Editing a nanobody against an iron-molybdenum cofactor biosynthesis protein

The target, a dinitrogenase iron-molybdenum cofactor biosynthesis protein or one domain of it: MRIAVSATEADYNVAGVDPRFGRCSFFIIYDTETGEWSSFPNPAKDAVGGAAIKAVEFLKSKNVDVVVTGNLGPNATSSLTAAGIRAITGVTGKVLNAVKRAGE

The starting nanobody: EVQLVESGGGLVQPGGSLRLSCAASGYSTSDYTYGWYRQAPGKGREFVAAIPSKGTTYYADSVKGRFTISRDNSKNTVYLQMNSLRAEDTAVYYCAAYSYKKAVTDYWGQGTQVTVSS

Co-folded model of the target and the binder:
């Protein structure tokens, strides 16, 4: 299972959850099968429009199963559902703790 | 398919500089984002810097102001200029290529060792 967290910075040891989904600074991905962490700049952060759609395309290209984030709008919710990506919302605090929410 | 080969690593004193190169070959496009990652012994792979085909470069907070990523699309080469090196910068540095489009695979180089030691 590959879990993405919208993150305020790249270092998973210290990063907080970014409350924005489509325009978060980074996506940090944890692979529960390998225990590996990967950090990627969010390509949608500076999009003129369609940030939610572009962010979802990126997560799909990284084989993400679950995203953990703060806030989702209707467009982001619809796009994630269409991509088959489960969303866990309303999450704050550190990425290291937030990633555990995907097991709930 | 893309192949990435890093070069320019080595032994350097604290405060010194190195320039890493990443030569891309195969089906390279200008649409790729290139990144540098590093891995110290006993640690996970850490993001260092990224340069998309368009727009803003990105840096880890730990290297901002000291490292500069750049690219030369005519040579399919990405560079990492590393200044003011510190012992904690010691790691194997990997080049990566990926697309925000539906790429099947991210590509990784074999790595180049950087050692910062007195």

The site on the target included strand residues Phe26, Ser39, Phe40 and Pro41, the loop from Asn42 to Asp46, and a helix bearing Lys54, Glu57, Phe58, Ser61 and Lys62. Both chains are numbered sequentially, not by an antibody scheme. All structures and binding effects here were computed rather than measured, and may be mistaken. Each variant was made from, and compared with, the best design so far, called the template.

The first variant, Thr33Glu + Tyr100Phe, ranked lower than the starting nanobody. It added a negative charge to CDR1 and removed a hydroxyl from CDR3. Neither design could be placed reliably on the target, so contacts offered no explanation.

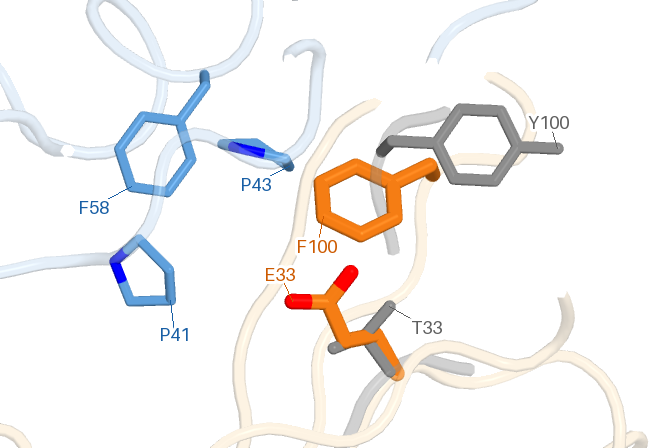
Tyr100Phe and Thr33Glu near target Pro41, Pro43 and Phe58, with the old binder laid onto the new pose, old side chains gray, new ones orange and target residues blue. Each close-up shows one of several predicted models, with close polar atoms joined by dashes; a bond that most other predictions lack is treated as absent in the text.

Thr56Leu + Ser99Ile underperformed in silico. Small hydroxyl side chains in CDR2 and CDR3 became larger and hydrophobic, and the binding position remained uncertain.

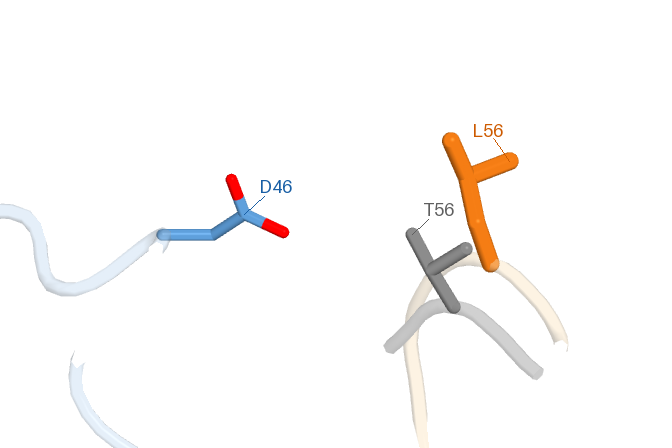
Thr56Leu beside target Asp46.

Tyr58Phe + Asp106Phe was computed to be unfavorable. CDR2 lost a hydroxyl and CDR3 traded a charge for a ring, again without a dependable model of the complex.

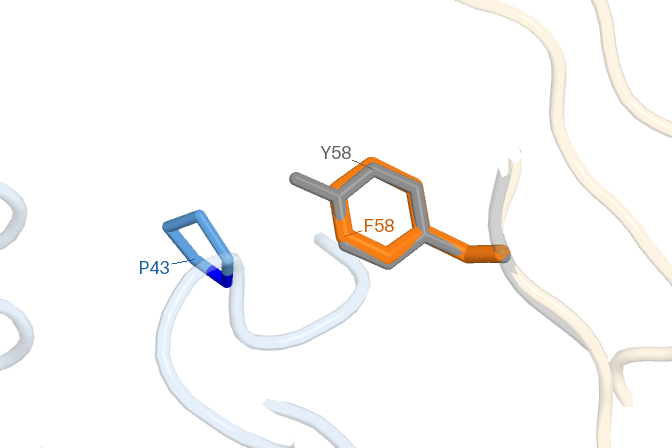
Tyr58Phe near target Pro43, with the old binder laid onto the new pose.

Asp106Ser, tried alone, ranked lower. It removed the same CDR3 charge without adding bulk, but with the pose unresolved, no particular contact could be blamed.

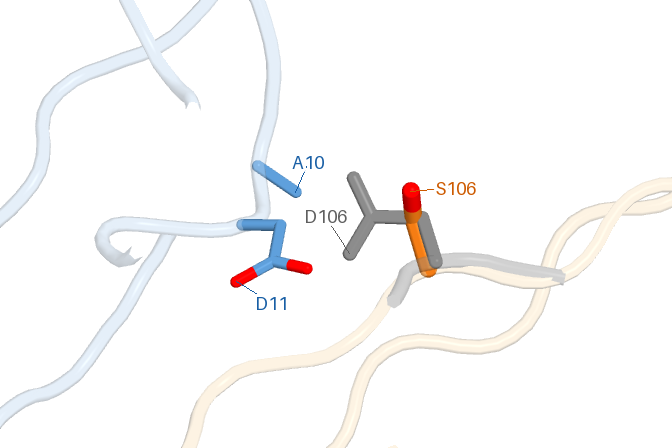
Asp106Ser near target Ala10 and Asp11, with the old binder laid onto the new pose.

Tyr58Ile + Tyr100Trp was predicted to bind worse. One tyrosine gave way to a branched chain and the other to a larger ring system. The placement stayed doubtful, and the starting nanobody remained the template.

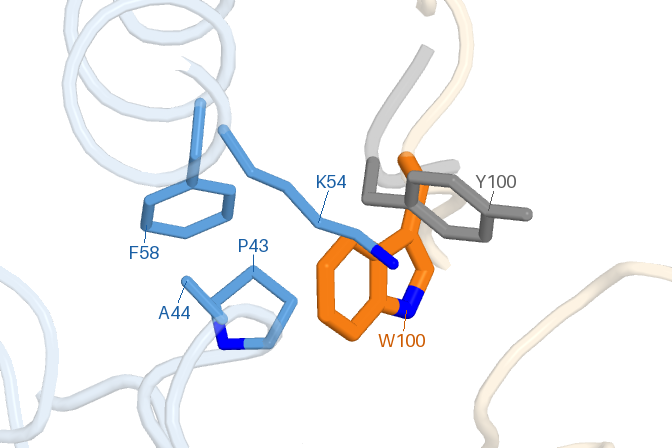
Tyr100Trp among target Pro43, Ala44, Lys54 and Phe58.

Thr33Leu + Lys102Ala ranked higher and became the template. Contacts could now be read: Ala102 in CDR3 rested against target Ser61, while Leu33 in CDR1 had no consistent partner. A short, neutral side chain may fit beside this lysine-bearing helix more easily than another lysine, though neither edit was tested alone.

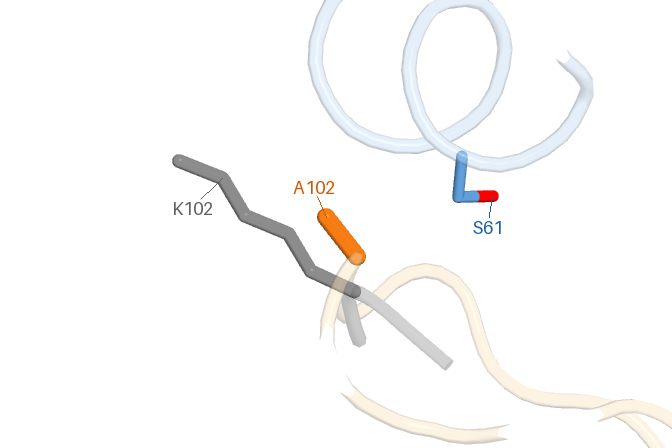
Lys102Ala beside target Ser61.

Lys54Val, in the binder's CDR2, was predicted to bind better and was kept. Neither side chain made lasting contact with the target, but binder Tyr100 gained packing against target Glu57. The benefit may therefore have been indirect.

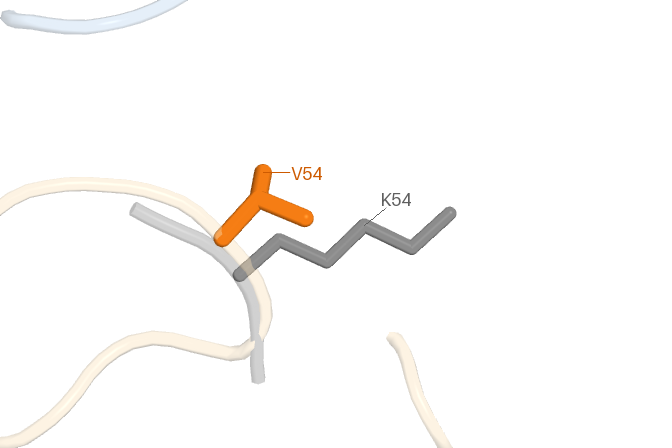
Lys54Val in the binder, with no target residue close enough to draw.

Asp106Ser, repeated on this template, ranked far lower. Binder Asp106 had formed a salt bridge with target Lys62, and with serine the pose became unreliable. This single edit suggests that the charge pair helps anchor CDR3, a job a neutral hydroxyl cannot do.

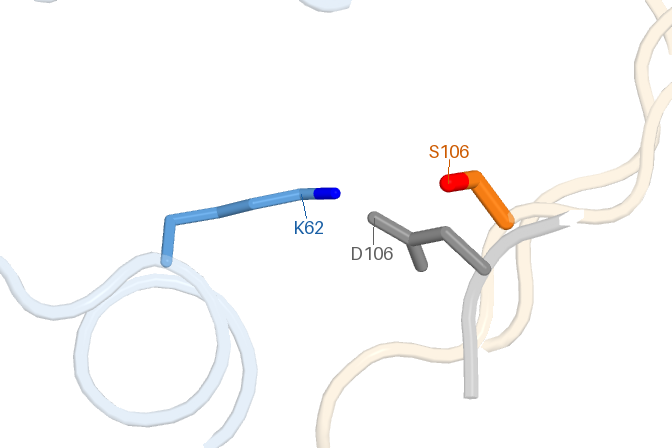
Asp106Ser beside target Lys62.

Gly55Asn + Tyr100Arg underperformed badly in silico. Binder Gly55 in CDR2 had only grazed target Asp46, whereas Tyr100 had lain against target Pro43, Lys54 and Glu57, with a hydrogen bond between its backbone and that of target Phe58. The variant had no trustworthy pose. Losing the ring is a plausible cause, but so is restricting a flexible glycine.

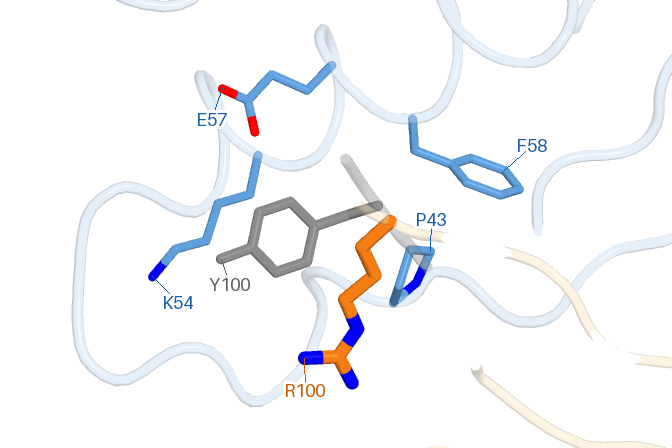
Tyr100Arg among target Pro43, Lys54, Glu57 and Phe58.

Thr29Ile + Pro52Ser was computed to be favorable and was carried forward. Position 29 in CDR1 stayed clear of the target, while Ser52 in CDR2 brushed target Asp46, which proline had not steadily reached. Binder Leu33 now packed against target Pro41, and Val54 against Asp46. In exchange, hydrogen bonds were lost from the binder's Thr56 backbone to Asp46 and from its Tyr58 to the target's Asn42 backbone. The new packing may have outweighed those losses.

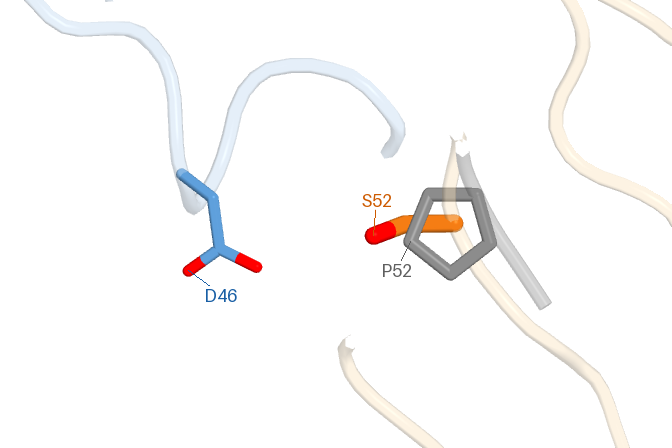
Pro52Ser beside target Asp46.

Tyr100Lys was predicted to bind much worse. The lysine still touched target Pro43 but lacked tyrosine's contact with target Lys54 and its backbone hydrogen bond with Phe58. Binder Tyr98 also lost its packing against Pro43. A flexible, positive chain is probably a poor substitute for a flat ring between a proline and another lysine.

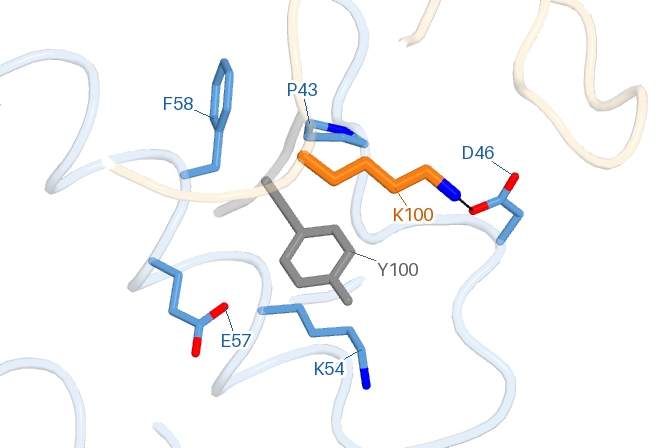
Tyr100Lys with target Pro43, Asp46, Lys54, Glu57 and Phe58.

With Ala50Trp + Tyr98Lys, the nanobody ranked far lower and could no longer be placed with confidence. Binder Ala50 in CDR2 had sat against target Pro41. Tyr98 in CDR3 had nestled among target Phe40, Pro43 and Phe58 while hydrogen bonding to the Pro41 backbone. Tryptophan may have crowded the proline, or lysine may have suited the hydrophobic patch poorly; the pair could not separate these effects.

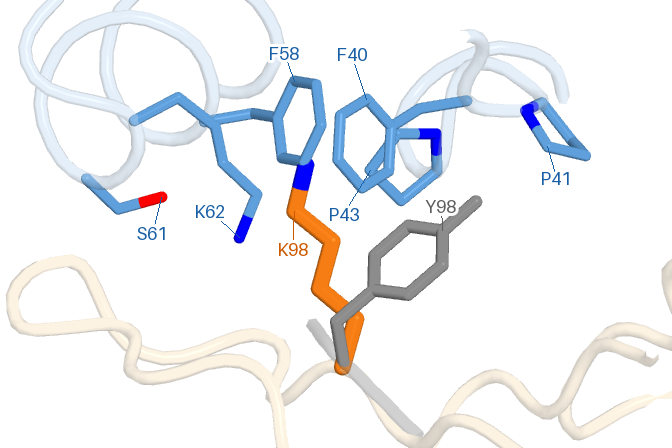
Tyr98Lys among target Phe40, Pro41, Pro43 and Phe58, with the variant laid onto the earlier design's pose.

Ser28Thr + Tyr32Phe outperformed the template in silico and replaced it. Neither CDR1 position engaged the target steadily before or after. However, binder Ala102 gained packing and a backbone hydrogen bond with target Glu57, so these conservative edits may have shifted how neighboring loops settled.

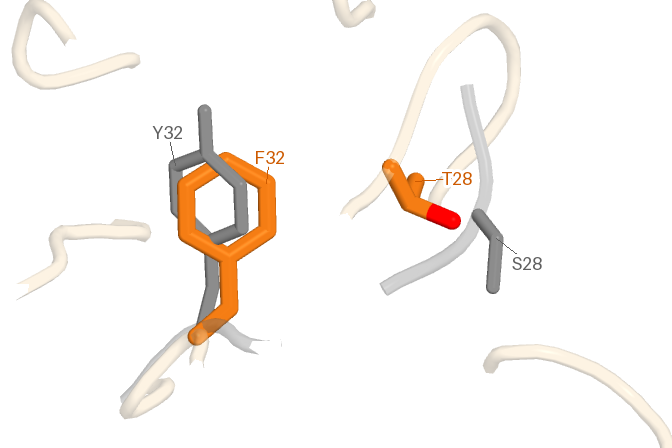
Ser28Thr and Tyr32Phe, with no target residue close enough to draw.

Thr57Leu ranked higher and was retained. This CDR2 position had no regular target contact as either threonine or leucine, so the contacts did not explain the gain.

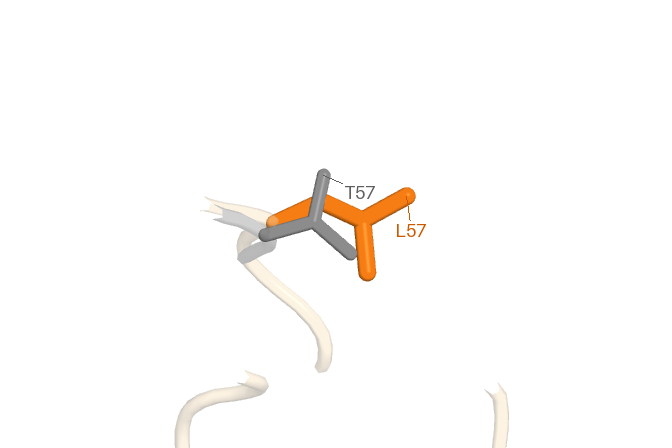
Thr57Leu, with no target residue close enough to draw.

Ser52Tyr + Tyr100Val was computed to be strongly unfavorable. In the template, binder Ser52 had hydrogen bonded to target Asp46, and Tyr100 had bridged the target's loop and helix. No reliable pose survived. Either added bulk beside Asp46 or the missing CDR3 ring could have been responsible.

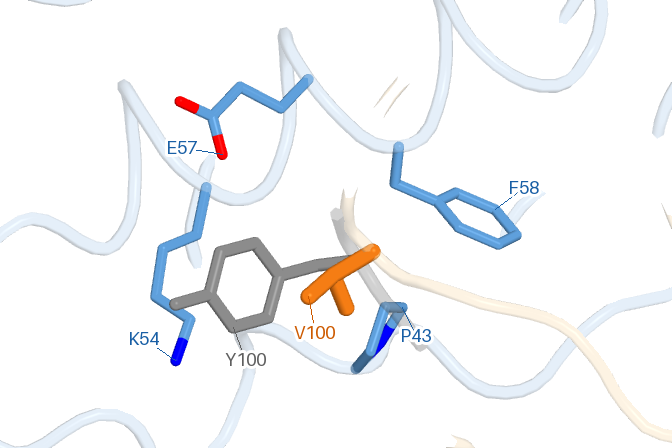
Tyr100Val among target Pro43, Lys54, Glu57 and Phe58.

Tyr100Val by itself ranked far lower. Valine touched target Pro43, Ala44 and Lys54 but lost the packing against Glu57 and the backbone hydrogen bond with Phe58. Binder Ala102 also lost its hydrogen bond to Glu57. Hydrophobicity alone seemed insufficient here: tyrosine's shape and reach probably helped hold CDR3 against the helix.

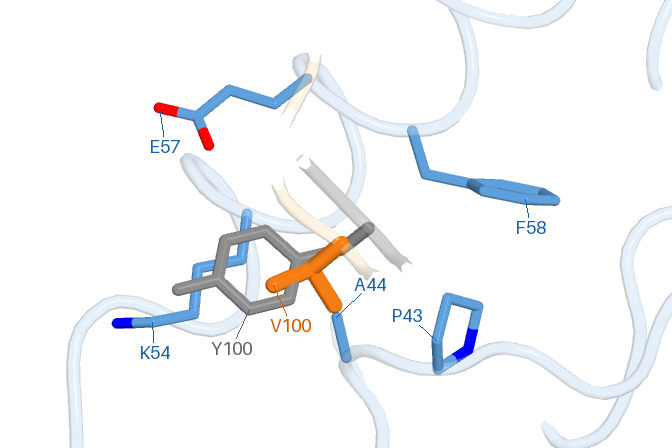
Tyr100Val among target Pro43, Ala44, Lys54, Glu57 and Phe58.

The best design carried Ser28Thr + Thr29Ile + Tyr32Phe + Thr33Leu + Pro52Ser + Lys54Val + Thr57Leu + Lys102Ala. It ranked far higher than the start and had a confidently predicted interface.

Its sequence: EVQLVESGGGLVQPGGSLRLSCAASGYTISDFLYGWYRQAPGKGREFVAAISSVGTLYYADSVKGRFTISRDNSKNTVYLQMNSLRAEDTAVYYCAAYSYKAAVTDYWGQGTQVTVSS

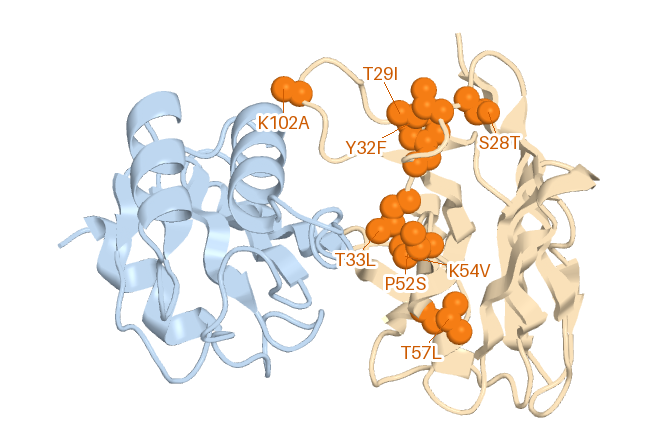
The whole final complex, with the target pale blue, the binder pale orange and side chains that differ from the start as orange spheres.

For this target, the predictions favor a CDR3 with Tyr100 between target Pro43 and the helix, Asp106 paired with target Lys62, Tyr98 on the patch around target Phe40 and Phe58, and a small Ala102 beside target Glu57 and Ser61. Single edits support Tyr100 and Asp106; the case for the other two rests on paired edits and contacts.

The models also favor covering target Pro41 with nonpolar and aromatic side chains, supplied by binder Leu33, Ala50, Tyr58 and framework Phe47, while framework Tyr37 hydrogen bonds to the target's Ser39 backbone. Target Asp46 appears suited to small hydroxyl partners, binder Ser52 and Thr56, with Val54 alongside. Binder Asp61 remained near target Glu9, a possible repulsion that went untested.

The predictions argue against neutralizing binder Asp106 or replacing Tyr100, especially with lysine or valine; even phenylalanine and tryptophan appeared only in lower-ranked pairs. More tentatively, they discourage bulk at binder positions 50 and 52 and lysine at 98 or 102.